The target is an AAA domain-containing protein from the Telluria group, possibly a single domain of it: MAKAKKKSSEAAVFIYGPRGVGKTKNAEALMAHYGKSQALDYDHDTKPIPQDAIIFLLEPNPNFPRAIKFEDAMREAGLVE

The starting binder is a nanobody, numbered sequentially along its chain: QVQLVESGGGLVQPGGSLRLSCVASGFTISNYTMNWFRQAPGKEREFVAGVSPGGSRTYYADSVKGRFTVSRDDAKNTVYLQMNSLKPEDTGVYYCKRAKSDYGPYLWGQGTQVTVSS

Here is the predicted structure of the unmutated complex.
């Protein structure tokens, strides 16, 4: 059963992966795939999370249980086979 | 049948221009972000450009910014890629892609060959 999360095409998309895997290099393509206007690194001082953003995490975070693994996001966006 | 068909590829000299078209059939593009990707032999597929519903936002890979322009004409169910100042490294098969959304899954086109060579 899917996790309990409100359905919203406007909700931010969380993608996790360690430093150096190519998050910044591929941010424009990922924004295009997910329909987002900005990409930001998660910062604990972050104010309300912008809904029009991709938020990059370094690792899985229980507060964002629907976060997508970077490799899976890349494959879904067609950037890897 | 739901499909995307690219056209407009060809052989061009460095510095030249081409305009690619991507015609959708079996669905309307109006609610989808539409993207262009390319792949050279032996290389990974790479994102080139994208355009949001209504054209409100465009996206470009750094390697093509200032040289390529993506656009859409929803009345013709068509996406375009204007490619200017072409370089040999732009060589590859160019694919149109319907991005995934709440309206449906992603869809790839068949591709059109672009060759930039002296």

The site takes in a helical stretch of the target, E28 to Y34, the following loop, G35 to S37, and the C-terminal segment around E76 to L79. At the outset, binder framework residue F47 lies against target E28, A29 and A32, the backbone of binder Y60 hydrogen bonds to E28, and binder F37 covers target L79. CDR2 meets the helix and loop, while CDR3 reaches the C-terminal segment.

All structures and outcomes here come from prediction, and none has been measured in a laboratory. Each mutant carries replacements in the binder and is compared with the reference, the best design so far, which begins as the starting nanobody.

The first mutant is Y103R, at a CDR3 tyrosine that makes no consistent contact with the target. Predicted affinity falls, and the model can no longer place the nanobody reliably. No lost contact explains this, though trading a ring for a flexible, charged side chain might alter the loop's shape.

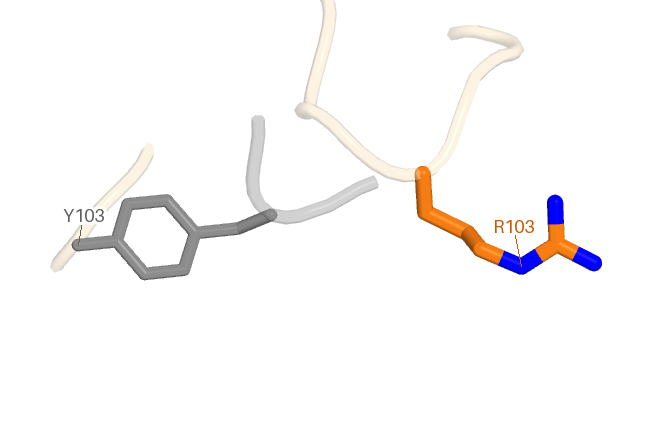
Y103R overlaid on the reference pose, with no target residue near enough to draw; close-ups show the old side chain in gray, the new in orange and target residues in blue. The close-ups each come from a single predicted structure, whose polar contacts are dashed; the description keeps to bonds found in a majority of the models.

K97L+D102I puts hydrophobic side chains at two charged CDR3 positions. K97 hydrogen bonds to the backbone of target A77, and D102 only grazes target S9. The mutant scores far below the reference, with no dependable pose. Leucine cannot supply lysine's hydrogen bond, but either replacement could be responsible.

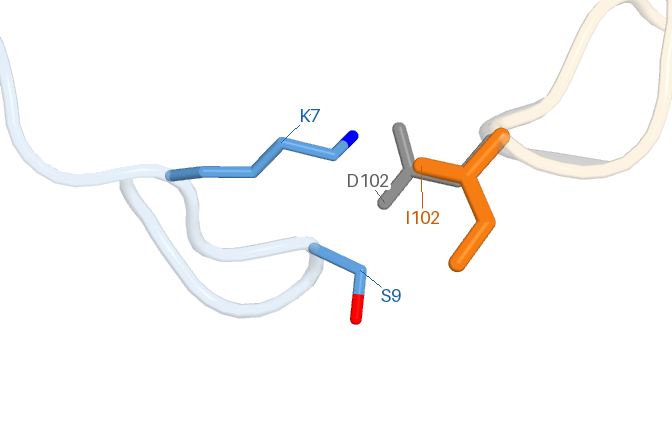
D102I overlaid on the reference pose, near target K7 and S9.

R57Q+Y59D moves to CDR2. R57 rests on target S37 and hydrogen bonds to its backbone, while Y59 lies across target E28, M31 and A32 and hydrogen bonds to the backbone of K36. The modelled interface deteriorates sharply, and the docking becomes uncertain. Both side chains are shorter, and the aspartate would sit near acidic target E28, so there are several plausible causes.

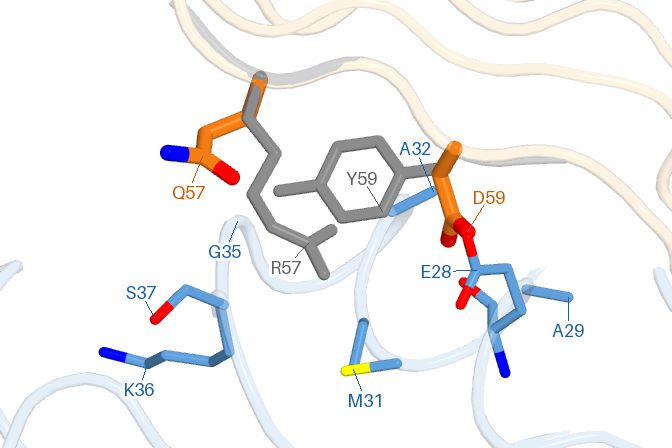
R57Q+Y59D overlaid on the reference pose, with target E28, A29, M31, A32 and G35 to S37.

Y59F+D102L removes the hydroxyl from the tyrosine that bridges the target's helix and loop, and also replaces the aspartate near target S9. The pair is computed to be strongly unfavorable, leaving no trustworthy pose. Phenylalanine keeps the ring but cannot make a side-chain hydrogen bond to target K36. That may matter, although D102L prevents a clean reading.

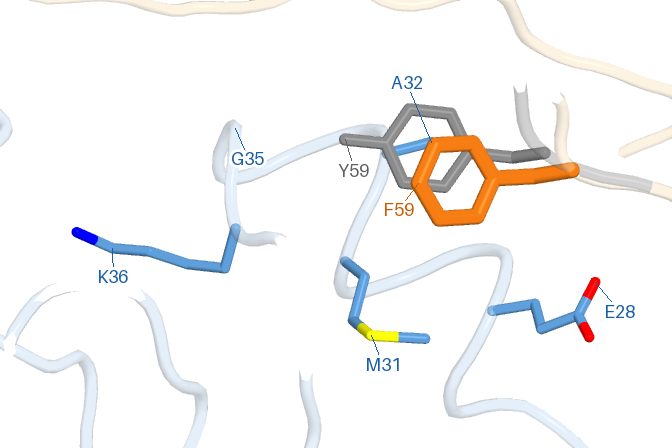
Y59F beside target E28, M31, A32, G35 and K36.

Y59N+Y106F pairs a small amide at the same bridging position with a change to CDR3 Y106, whose side chain leans on target E76. This mutant underperforms badly in silico and finds no settled orientation. Asparagine can hydrogen bond but probably lacks the reach and surface of tyrosine. The share due to Y106F is unknown.

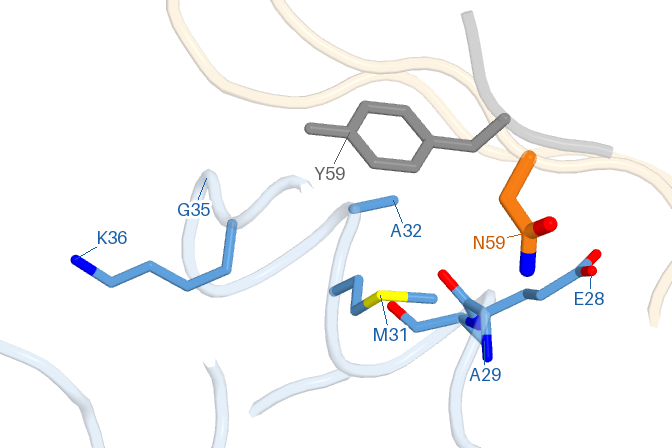
Y59N beside target E28, A29, M31, A32, G35 and K36.

Y59L changes only the tyrosine that spans target E28, M31, A32 and K36. Predicted affinity falls steeply, and the pose is unresolved. Here the loss belongs to one position. Hydrophobicity alone appears insufficient, probably because leucine offers neither a flat face for the helix nor a polar tip for the loop backbone.

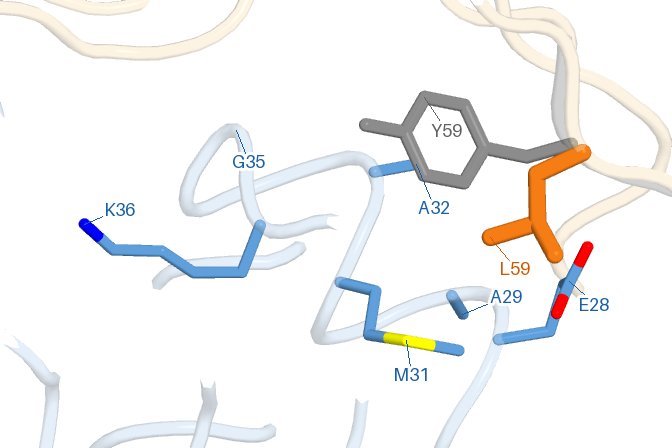
Y59L overlaid on the reference pose, with target E28, A29, M31, A32, G35 and K36.

N35F+Y106F replaces a CDR1 asparagine that brushes target A32 and H33, along with the tyrosine against target E76. The mutant scores below the reference and cannot be positioned with confidence. A bulky ring at binder position 35 may crowd the helix, or the hydroxyl at 106 may be missed; the two effects are not separated.

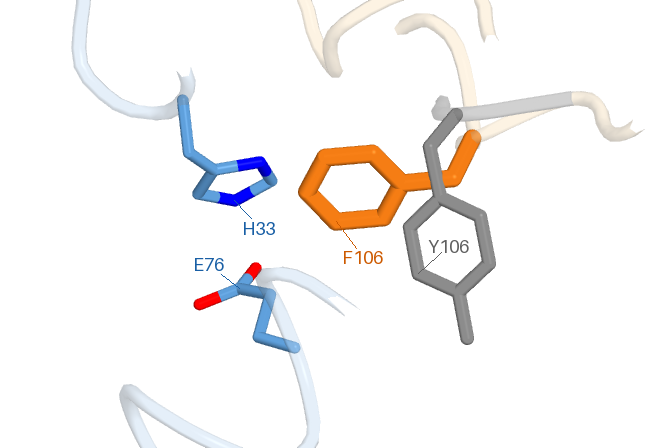
Y106F overlaid on the reference pose, near target H33 and E76.

R57F substitutes an aromatic ring for the arginine that touches target S37 and bonds to its backbone. The replacement is computed to be highly unfavorable, and no clear binding mode remains. Exposed backbone carbonyls suit a long hydrogen bond donor, so bulk without a donor is probably a poor match for this loop.

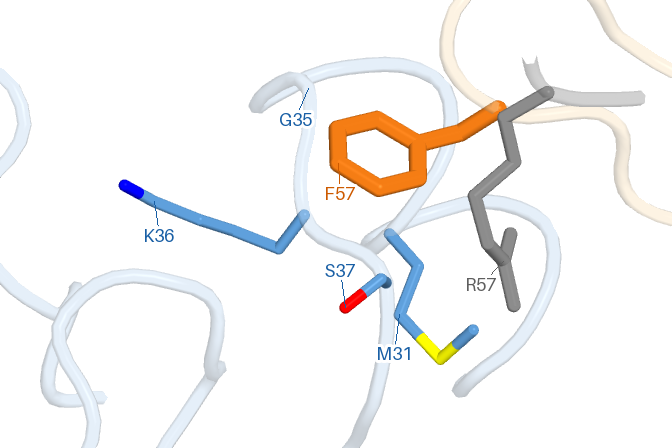
R57F beside target M31, G35, K36 and S37.

K100Q neutralizes a CDR3 lysine that lies along target E76 and forms a salt bridge with it. The modelled interface deteriorates severely, with no reliable placement. Glutamine is still polar and fairly long, which suggests that the positive charge is what the target glutamate needs.

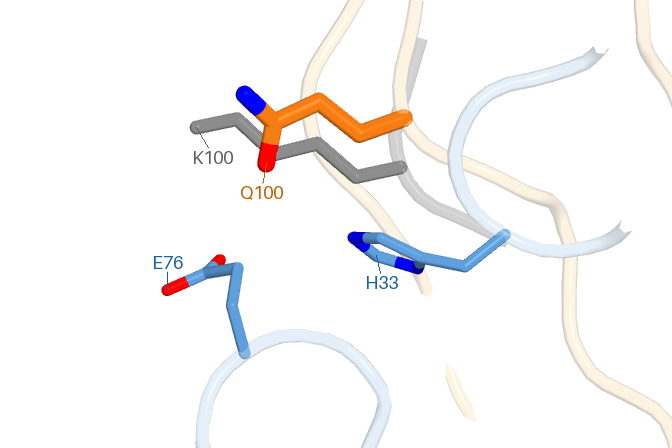
K100Q near target H33 and E76.

D102N turns the aspartate that skims target S9 into its uncharged counterpart. The mutant scores far below the reference, and its pose is in doubt. So faint a contact hardly explains the size of the loss. The negative charge may help organize CDR3 or attract the target's lysine-rich N-terminus. Either would mean that the earlier hydrophobic replacements here could also have been costly.

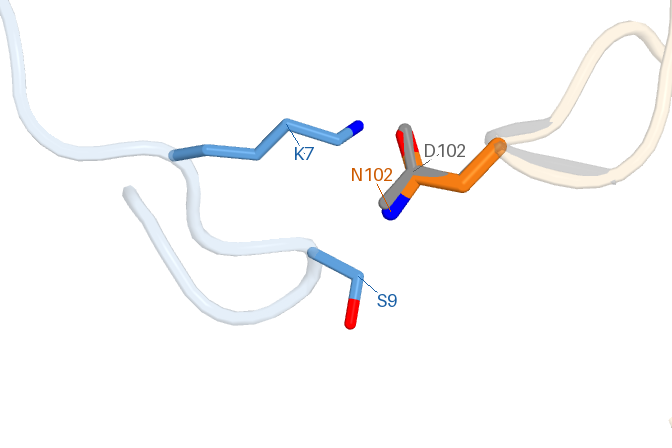
D102N overlaid on the reference pose, near target K7 and S9.

N31S+D102S places serine at that same lightly touching position and at CDR1 N31, which has no regular target partner. Predicted affinity falls, though less than with D102N, and the docking is again unsure. Loss of the charge at 102 is a plausible cause, but the contacts do not say why this pair suffers less.

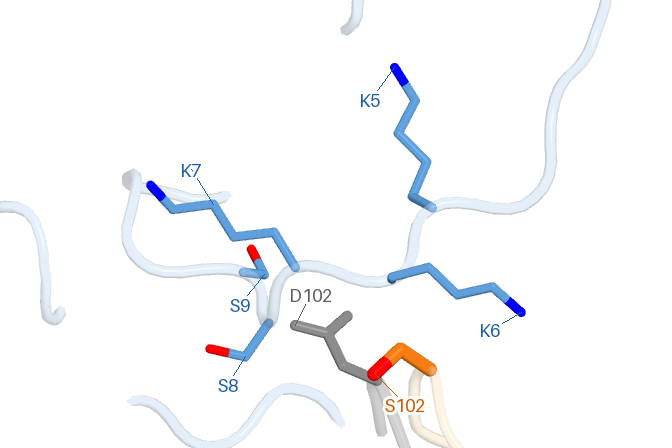
D102S near target K5, K6, K7, S8 and S9.

T33I+Y103R changes a CDR1 threonine that just reaches target A32 and repeats the replacement at the noncontacting CDR3 tyrosine. The mutant outperforms the starting design in silico and becomes the reference, with both replacements carried forward. I33 lightly touches a longer stretch, target A32, H33, Y34 and G35, while R103 has no lasting contact. Binder R57 loses its hydrogen bond to target S37 but still rests against it.

Since Y103R alone was unfavorable, adding T33I is what turns the result around. Isoleucine keeps threonine's branched shape and probably fits the end of the helix better with its larger nonpolar surface. Whether it needs R103 is untested.

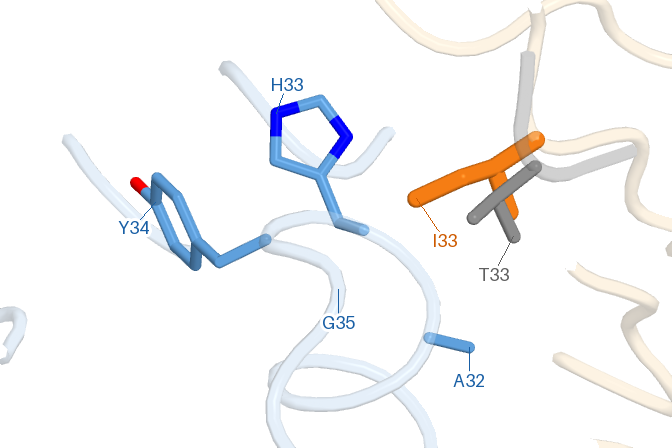
T33I beside target A32, H33, Y34 and G35.

Y59D is now tried alone on the new reference, where the tyrosine still covers target E28, M31 and A32 and bonds to K36. Predicted affinity drops drastically, and no convincing pose emerges. As with leucine, the ring and hydroxyl are gone, and repulsion from target E28 may add to the cost.

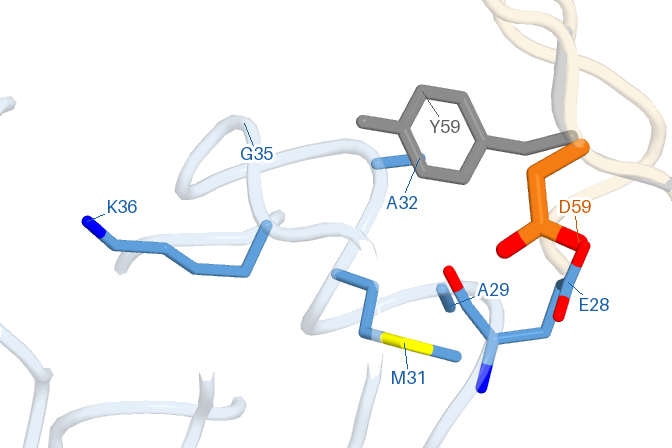
Y59D overlaid on the reference pose, with target E28, A29, M31, A32, G35 and K36.

Y106R exchanges the ring lying on target E76 for a long, basic side chain. The mutant scores about level with the reference and is not kept. R106 hydrogen bonds to the backbone of target R75 and E76. These bonds seem to offset the lost packing, suggesting that this position does not require an aromatic residue.

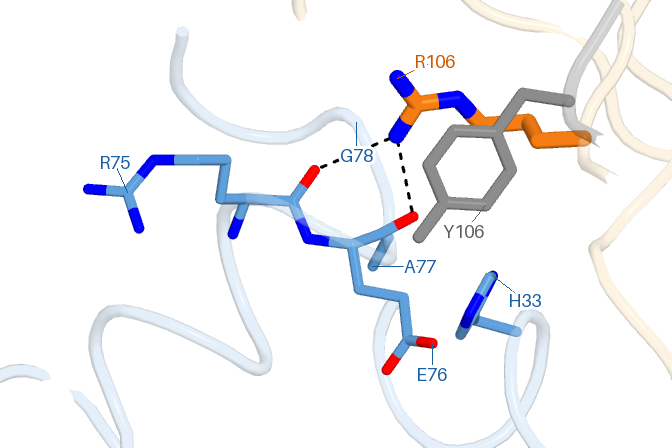
Y106R with target H33 and R75 to G78.

R57Q is tested by itself, at an arginine whose remaining contact is its packing against target S37. The mutant underperforms by a wide margin in silico and has no well-defined pose. Glutamine can donate hydrogen bonds, yet it fares poorly, as phenylalanine did. Arginine's length and charge therefore probably matter beyond any single bond.

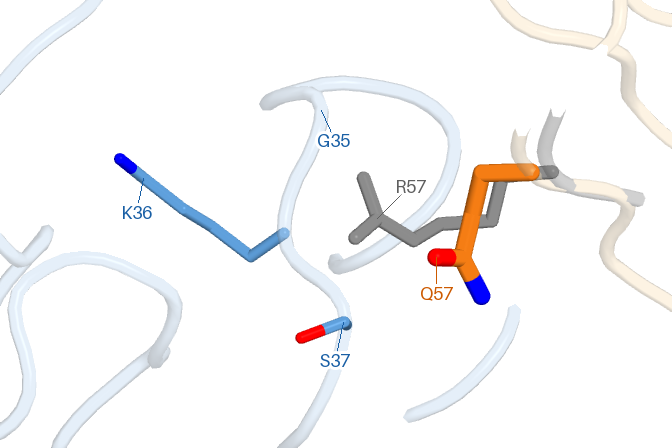
R57Q beside target G35, K36 and S37.

Y59R offers a long donor in place of the tyrosine spanning the target's helix and K36 backbone. This is computed to be very unfavorable, with the nanobody's position left uncertain. A positive charge near target E28 might seem attractive, but a flexible chain apparently cannot reproduce a rigid ring with a hydroxyl at its end.

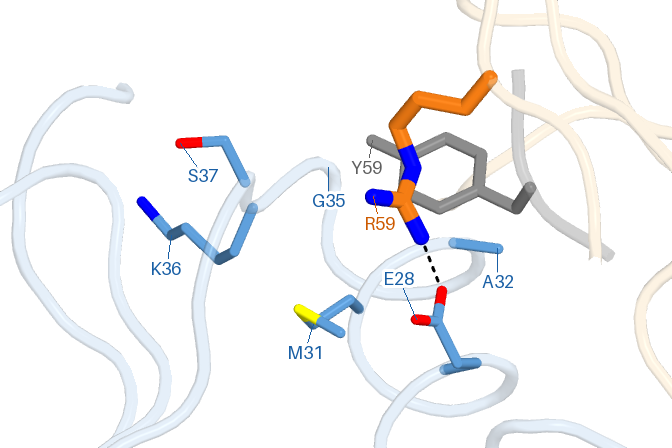
Y59R beside target E28, M31, A32, G35, K36 and S37.

N31D+Y32D introduces acids at two CDR1 positions, neither in steady contact with the target. Predicted affinity rises, and both replacements pass into the reference. The aspartates also stay clear of the target, but binder K97 gains a hydrogen bond to the backbone of target E76. Their effect is presumably indirect, perhaps through loop shape or overall charge, and neither can be credited individually.

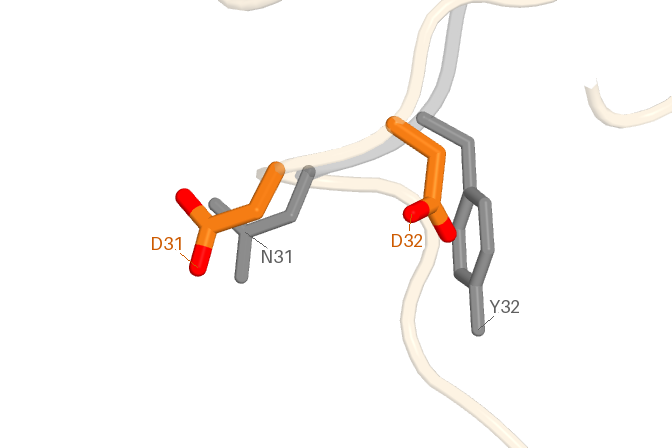
N31D+Y32D, with no target residue near enough to draw.

K100F puts a ring where the lysine forms its salt bridge with target E76. The modelled interface deteriorates greatly, and the prediction settles on no firm pose. With both polar and aromatic neutral substitutes faring badly, the charge pair is the likeliest requirement.

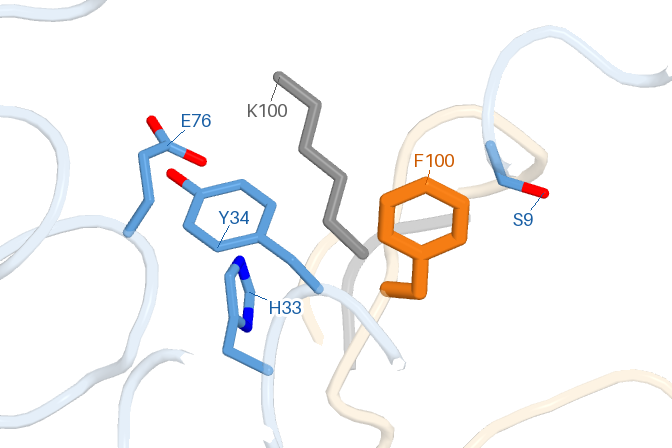
K100F overlaid on the reference pose, with target S9, H33, Y34 and E76.

Y106N shrinks the tyrosine resting on target E76 to a small amide. The mutant scores above the reference and takes its place. N106 hydrogen bonds to the backbone of E76, while binder K97 gives up its own bond to that backbone. Across the site, binder Y59 adds packing against target G35 and K36. Arginine also bonded to the backbone without a net gain, so asparagine's compactness may be what lets the nanobody settle closer.

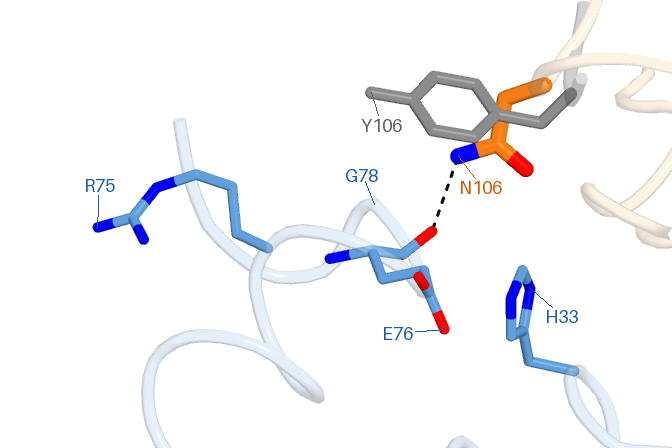
Y106N with target H33, R75, E76 and G78.

The best design overall carries N31D+Y32D+T33I+Y103R+Y106N. It scores far above the starting nanobody, and its interface is predicted with confidence: QVQLVESGGGLVQPGGSLRLSCVASGFTISDDIMNWFRQAPGKEREFVAGVSPGGSRTYYADSVKGRFTVSRDDAKNTVYLQMNSLKPEDTGVYYCKRAKSDRGPNLWGQGTQVTVSS

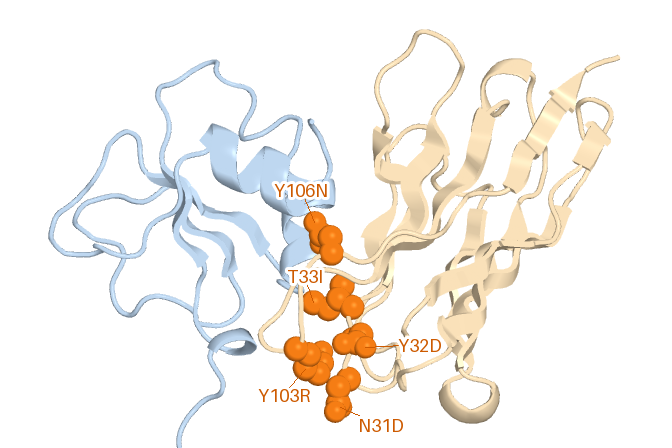
The final complex, with the target in pale blue, the binder in pale orange and side chains that differ from the start as orange spheres.

The predictions favor a binder that holds both the target's helix and loop and its C-terminal segment. On the first side, they favor tyrosine at 59, lying over target E28, M31 and A32 and bonding to the K36 backbone, and arginine at 57, which in the final model rests on target S37 and bonds to the G35 backbone. Nonpolar I33 packs against target Y34, and small, polar N35 bonds to the backbone of target A32.

On the other side, they favor a positive charge at 100 for target E76 and a compact hydrogen bonding residue at 106 for its backbone. Binder K97, replaced only as part of a pair, bonds to target H33 and the A77 backbone. Aspartate is preferred at 102, where it ends up bonding to target S8. Binder F37, R45, F47, Y60, A99 and W108 complete the modelled interface but were never varied.

The changes to avoid, by these predictions, are replacing Y59 or R57 and removing the charge of K100 or D102. The computed gains lie around those anchors, at positions 33 and 106 and in the acidic pair at 31 and 32.